Interviewer: The target is a SnoaL-like domain-containing protein from Cyanophyceae: MDPSPLFVTPETKQETILDIAKRLIAAVEANNIEEYITYFAPDGAYKIANNPPIIGPQAIKDFALPIMGMFSKVSHDVHNMWQVDDNTVTVELDVTYFRKDGKVFKFPCLNIIRFQGNKVQEYQAFLDANPAFS

The starting binder is a nanobody, numbered sequentially along its chain: EVQLVESGGGVVQPGGSLRLSCVASRITYRPIMMAWYRQTPGNQRDWLATIFKGGLTSYADSVKGRFTVSRDNAKNTVYLQMNSLRPEDTALYYCRDTLRGYWGQGTLVTVSS

Folding the sequences together gives this model.
């Protein structure tokens, strides 16, 4: 019988990187870019597919704002979320883009989120979202 | 290496129009996201409009309905058509390859009577 290893000490209410990853996804679902960028380290990298890395909260916002303007909704259906080591969370999901012209695009996606302390140092997204942008 | 060169700025009266151009130095250059920004002294650059490789566009609320971004791939040029200009549109205007981080040097637009 497996012991129950997931005791969290209630006195500290220490936030885990798994909790932070959940809040990252919630911020995206709420279309809250100002909250979303606060989770990144000042030199934190957002890496999507084959694109050049996007470094820092302001650059991430610059990338995201035009995209937010194209879609009425971007929905995330999380299938699995694993903390795979002390500093790494992996998220398996489907992302659905509801484009303002009424077209809908759904893609499988894998995110690897690497933390330094409680800040995201690297957020790497593996997906091919190109059809939603053509 | 790619250089971006803006042109078409100038002095215009309120209610007037200008068309800005952004020419890229390489004719085979096909960036995924080209954007227009503006900057007033002492402030950060504000995003205005983006055109994606496939032709889709997105606009900041402050310029929606007045500004139109477009692209002519044969001329390797991105345009910003600015209509119904207001004194608060006075700024230095930049084009940018958003993903690669390339910036032009800017073109000045002054809206005053």
């Amino acid at each position: 019988m497996d012991p129950s290893p997931l005791f969290v000490t209630p006195e500290t209410k220490q936030e885990t990187i798994l909790d932070i990853a959940k809040r990252l996804i919630a911020a995206v679902e709420a279309n809250n870019i100002e909250e979303y960028i606060t989770y990144f380290a000042p030199d934190g990298a957002y890496k999507i597919a084959n694109n050049p890395p996007i470094i820092g909260p302001q650059a991430i916002k610059d990338f995201a704002l035009p995209i937010m303007g194209m879609f009425s909704k971007v929905s995330h259906d999380v299938h699995n979320m694993w903390q795979v080591d002390d500093n790494t969370v992996t998220v398996e999901l489907d992302v659905t883009y509801f484009r303002k012209d009424g077209k809908v695009f759904k893609f499988p996606c894998l995110n690897i989120i690497r933390f330094q302390g409680n800040k995201v140092q690297e957020y790497q997204a593996f997906l091919d979202a190109n059809p939603a942008f053509s | 290496e790619v250089q971006l060169v803006e042109s078409g700025g100038g002095v215009v009266q309120p209610g007037g129009s200008l068309r800005l151009s952004c020419v890229a130095s390489r004719i085979t250059y096909r960036p995924i996201m080209m954007a227009w920004y503006r900057q007033t002294p002492g402030n950060q650059r504000d995003w205005l409009a983006t055109i994606f490789k496939g032709g889709l566009t997105s606009y900041a609320d402050s310029v929606k309905g007045r500004f139109t971004v477009s692209r002519d791939n044969a001329k390797n040029t991105v345009y910003l058509q600015m209509n119904s200009l207001r004194p608060e549109d006075t700024a230095l205007y930049y084009c940018r390859d958003t993903l690669r981080g390339y910036w032009g040097q800017g073109t000045l637009v002054t809206v005053s009577s």

How does it sit?

Designer: Structures and outcomes here are all computed, with nothing measured in a lab. The binder's M33, W47, T50, F52 and S58 gather around the target's helical P66. Its F52 and L56 cover target M70 and F133, its R96 forms a salt bridge with target D62, and its L99 lies against target F63. Each round tests a replacement on the best design so far, the template.

Interviewer: How does L to Y at position 99 fare?

Designer: Far worse, by prediction. This CDR3 leucine rests on target N51, I54 and F63, and tyrosine leaves no reliable pose. The ring may be too bulky there.

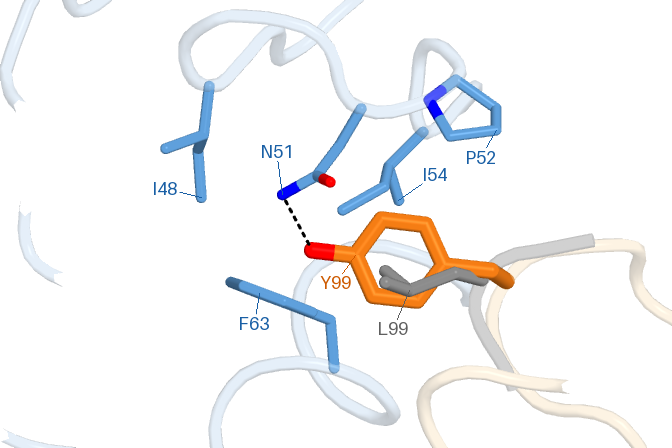
L to Y at position 99, with the old side chain gray, the new one orange, and target residues including N51, I54 and F63 blue. Throughout, dashed lines are the polar contacts of just the one model drawn; the text counts only contacts that most of the models share.

Interviewer: Is L to F at position 99 bad news?

Designer: Yes, predicted binding suffers badly, again without a dependable pose. Phenylalanine lacks tyrosine's hydroxyl, so the ring itself seems to be the trouble.

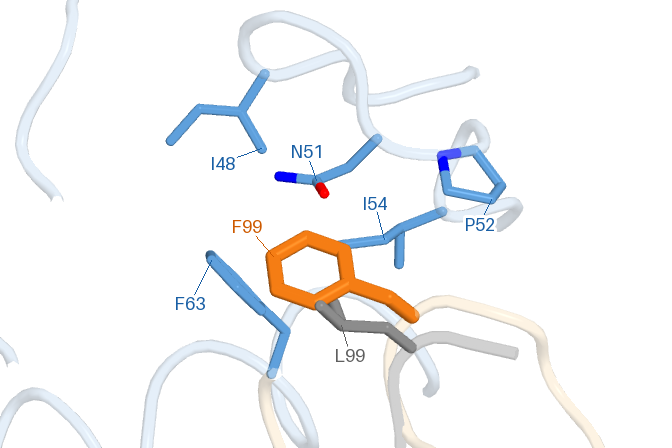
L to F at position 99, with target N51, I54 and F63.

Interviewer: Should S to T at position 58 be avoided?

Designer: Yes, modelled binding drops. This CDR2 serine hydrogen-bonds to the backbone of target P66. Threonine touches P66 and M70 but loses that bond, perhaps because its methyl group turns the hydroxyl away.

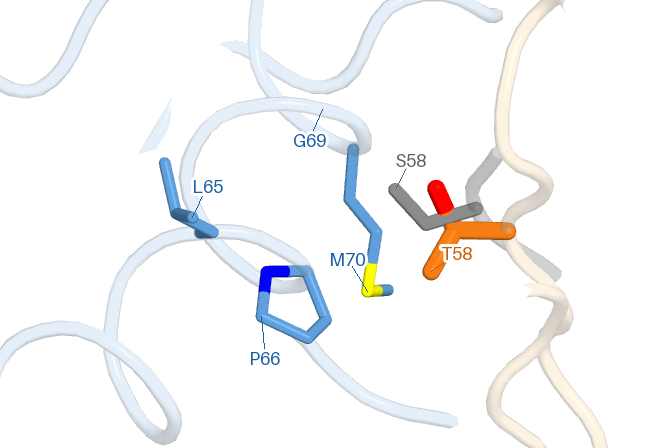
S to T at position 58, with target P66 and M70.

Interviewer: How does G to K at position 54 compare?

Designer: It is predicted to fare far worse. This CDR2 glycine just grazes target F133 and S134, and with lysine the placement becomes uncertain. A long, charged chain may not fit.

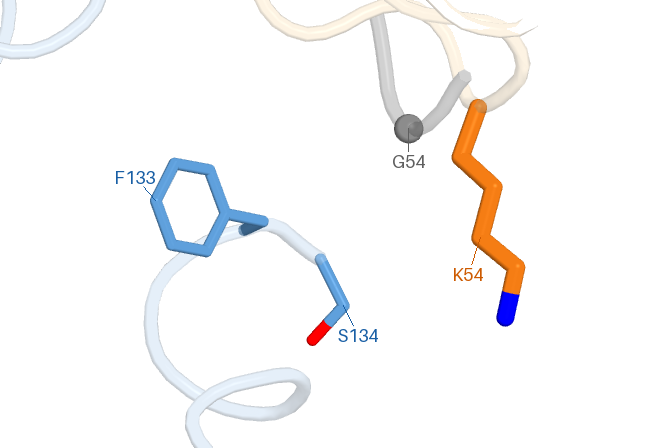
G to K at position 54, with target F133 and S134.

Interviewer: Does G to W at position 54 hurt?

Designer: Yes, predicted binding falls steeply, with no trustworthy pose. Tryptophan is uncharged, which points to size as the shared problem.

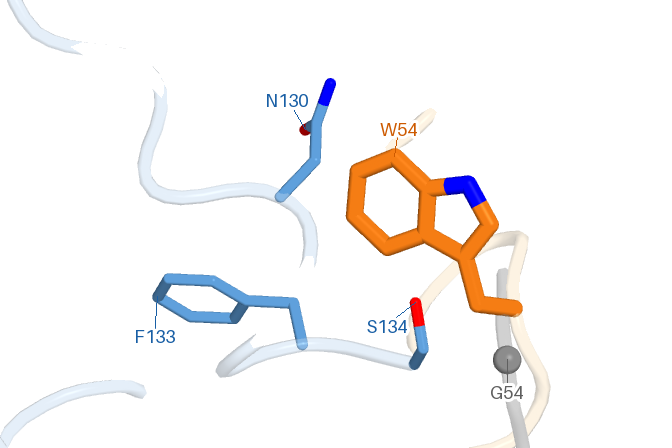
G to W at position 54, with target N130, F133 and S134.

Interviewer: Is L to W at position 56 one to avoid?

Designer: Yes, computed binding drops. In CDR2, tryptophan keeps leucine's contacts with target M70 and R99 but trades F133 for D101. Binder G54 and R100 gain hydrogen bonds to target F133 and N51, yet binder R96 loses its salt bridge. The losses apparently outweigh the gains.

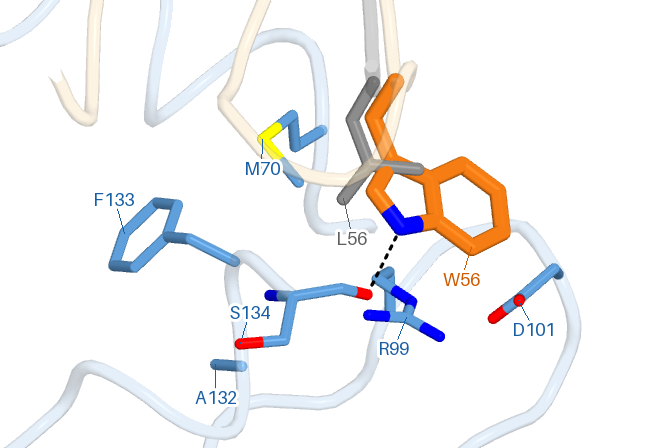
L to W at position 56, with target M70, R99, D101 and F133.

Interviewer: How does T to Y at position 50 do?

Designer: Far worse in the prediction. This CDR2 threonine sits against target P66, and tyrosine yields no credible pose, possibly because it crowds the helix.

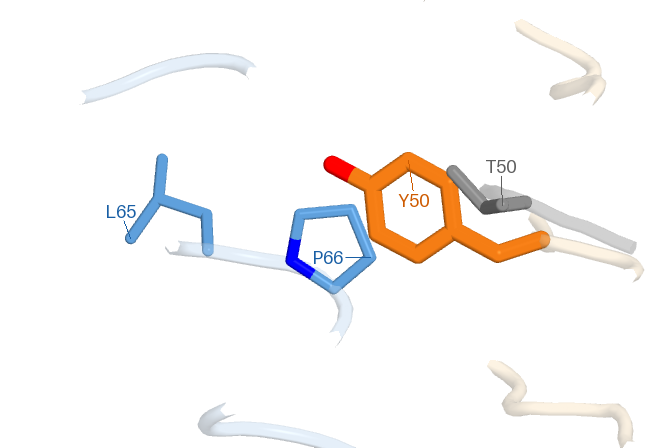
T to Y at position 50, with target L65 and P66.

Interviewer: Is T to E at position 50 bad for binding?

Designer: Yes, expected binding suffers greatly, and the pose is unresolved. Glutamate is longer than threonine, and burying its charge against proline would probably be costly.

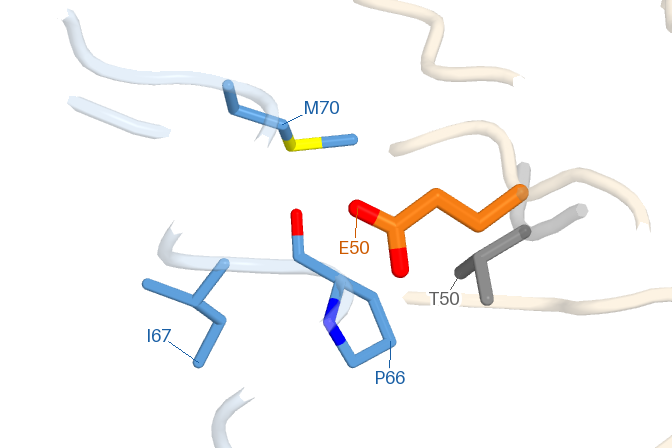
T to E at position 50, with target P66, I67 and M70.

Interviewer: Should we steer clear of S to W at position 58?

Designer: Yes, predicted binding plunges. No convincing pose emerges to replace serine's hold on target P66. Together with threonine, this suggests little spare room.

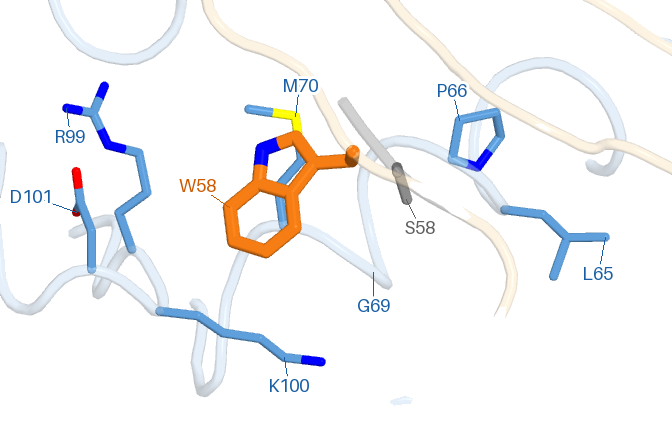
S to W at position 58, with target P66, G69 and M70.

Interviewer: How does M to V at position 33 fare?

Designer: Better, by prediction, so it becomes the template. This CDR1 methionine lies on target F63 and P66, whereas valine meets F133 in a shifted pose. Binder I32 gains target N130 and F133, and binder A35 gains P66. Meanwhile binder F52 leaves P66 and I67, and L56 leaves F133. The shorter hydrophobic chain may let CDR1 settle closer.

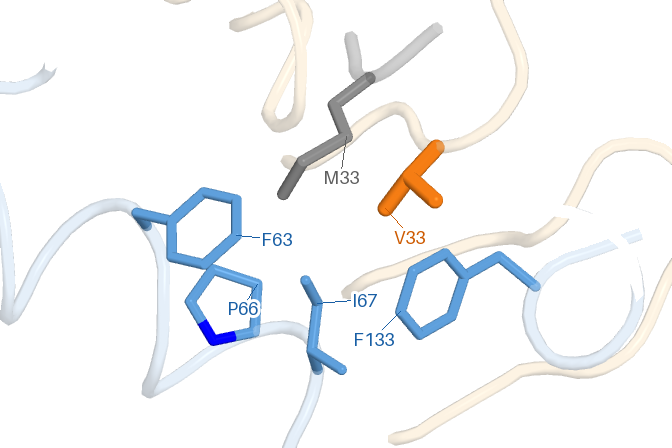
M to V at position 33, with target F63, P66 and F133.

Interviewer: Is V to F at position 33 bad news?

Designer: Yes, modelled binding suffers badly. Valine's contact with target F133 gives way to an uncertain placement, consistent with this position preferring something compact.

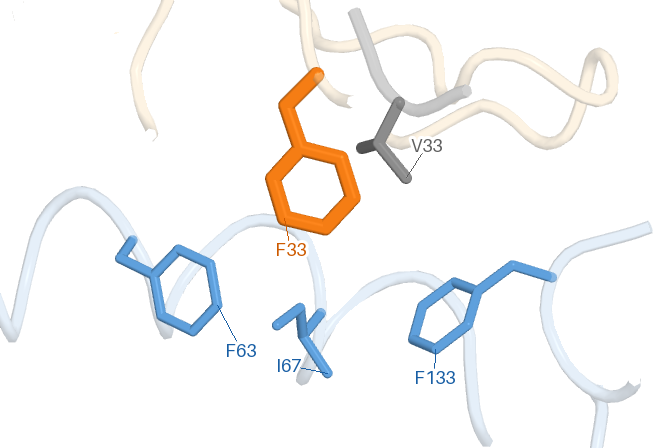
V to F at position 33, with target F63, I67 and F133.

Interviewer: Should F to I at position 52 be avoided?

Designer: No, it boosts predicted binding and joins V33 in the template. In CDR2, isoleucine keeps target M70 and F133 while releasing F71. Binder S58 loses M70 and L99 loses F133, but binder G54 gains a backbone-to-backbone hydrogen bond with F133. Removing the ring may allow that closer approach.

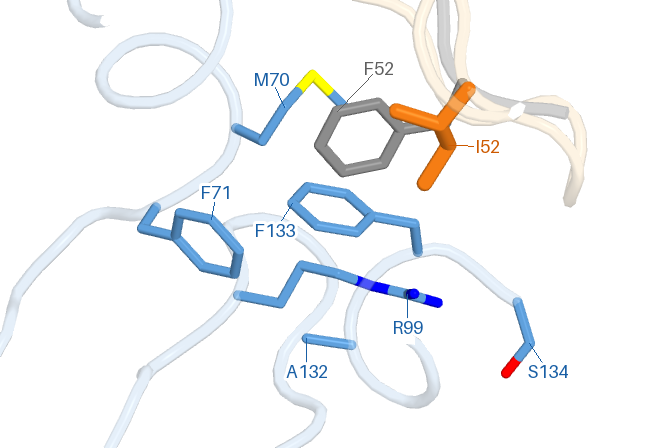
F to I at position 52, with target M70, F71 and F133.

Interviewer: How does L to I at position 56 compare?

Designer: It is predicted to fare far worse. Both touch target M70, R99 and D101, so local contacts don't explain it. Farther off, the binder's framework loses contacts: Y37 with target D62, W47 with L65, and Q44's hydrogen bond with Q58. Isoleucine's branching nearer the backbone might tilt the binder.

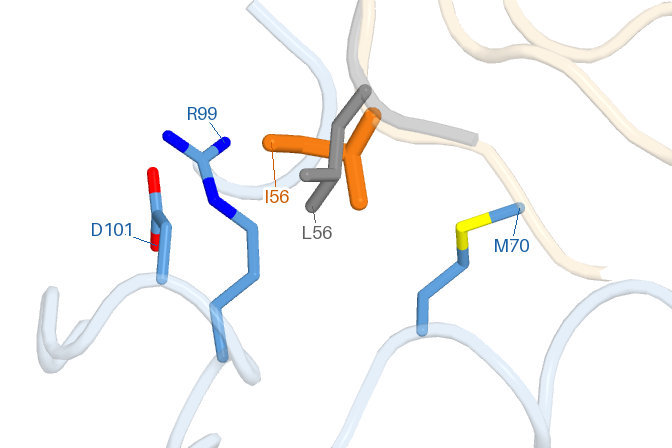
L to I at position 56, with target M70, R99 and D101.

Interviewer: Does G to T at position 54 hurt?

Designer: No, it is about neutral in the prediction, and the template keeps glycine. Threonine gives up the backbone bond to target F133 and rests on S134, while binder V33 gains target I67. A modest side chain seems tolerable, though lysine and tryptophan were tried on an earlier template.

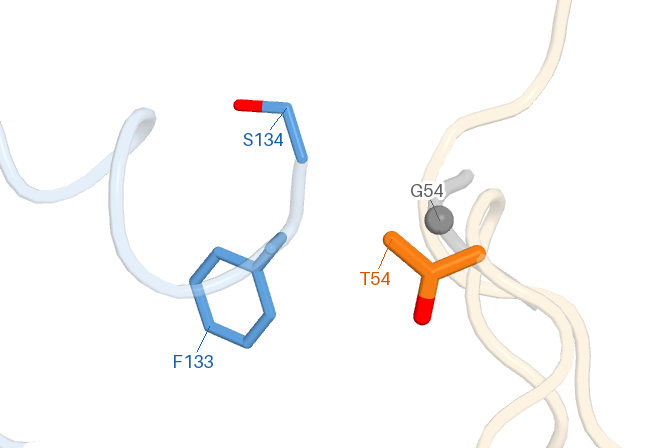
G to T at position 54, with target F133 and S134.

Interviewer: Is L to Q at position 99 one to avoid?

Designer: Yes, computed binding drops. Glutamine swaps leucine's contact with target F63 for a hydrogen bond to N130. That polar bond apparently cannot repay the lost hydrophobic contact.

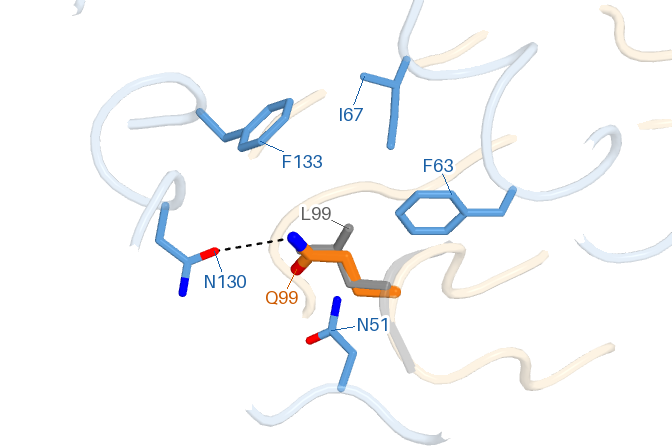
L to Q at position 99, with target F63 and N130.

Interviewer: How does T to Y at position 50 fare on this template?

Designer: Far worse again, by prediction. Threonine now hydrogen-bonds to the backbone of target P66 and touches P66 and M70. Tyrosine leaves no reliable pose, so the site presumably remains tight.

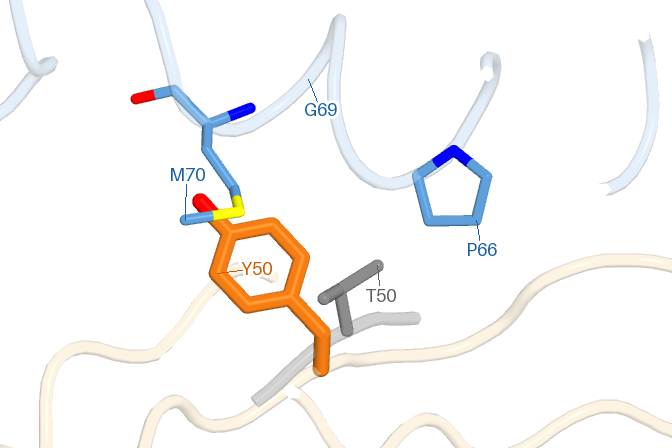
T to Y at position 50, with target P66, G69 and M70.

Interviewer: Which design comes out best?

Designer: The one carrying M to V at position 33 and F to I at position 52. It is predicted to bind far better than the start, with a moderately confident interface: EVQLVESGGGVVQPGGSLRLSCVASRITYRPIVMAWYRQTPGNQRDWLATIIKGGLTSYADSVKGRFTVSRDNAKNTVYLQMNSLRPEDTALYYCRDTLRGYWGQGTLVTVSS

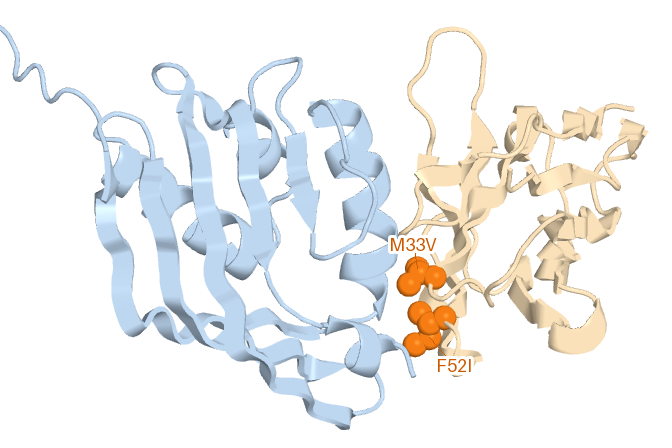
The whole final complex, target pale blue and binder pale orange, with side chains that differ from the start as orange spheres.

Interviewer: What does this target want from a binder?

Designer: The predictions favor close coverage of its helical stretch from D62 to M70, plus F133. Binder A35, Y37, W47, T50 and T98 surround target P66, while I32, V33 and I52 meet F133. Binder Y37 and R96 hydrogen-bond to the backbone of target D62, T50 to that of P66, and S58 to that of G69.

They favor compact hydrophobic side chains at binder positions 33 and 52, leucine at 56 and 99, threonine at 50, serine at 58, and glycine or threonine at 54. They argue against aromatic rings at all those positions, glutamate at 50, lysine at 54 and glutamine at 99. Even conservative replacements, isoleucine at 56 or threonine at 58, lower predicted binding.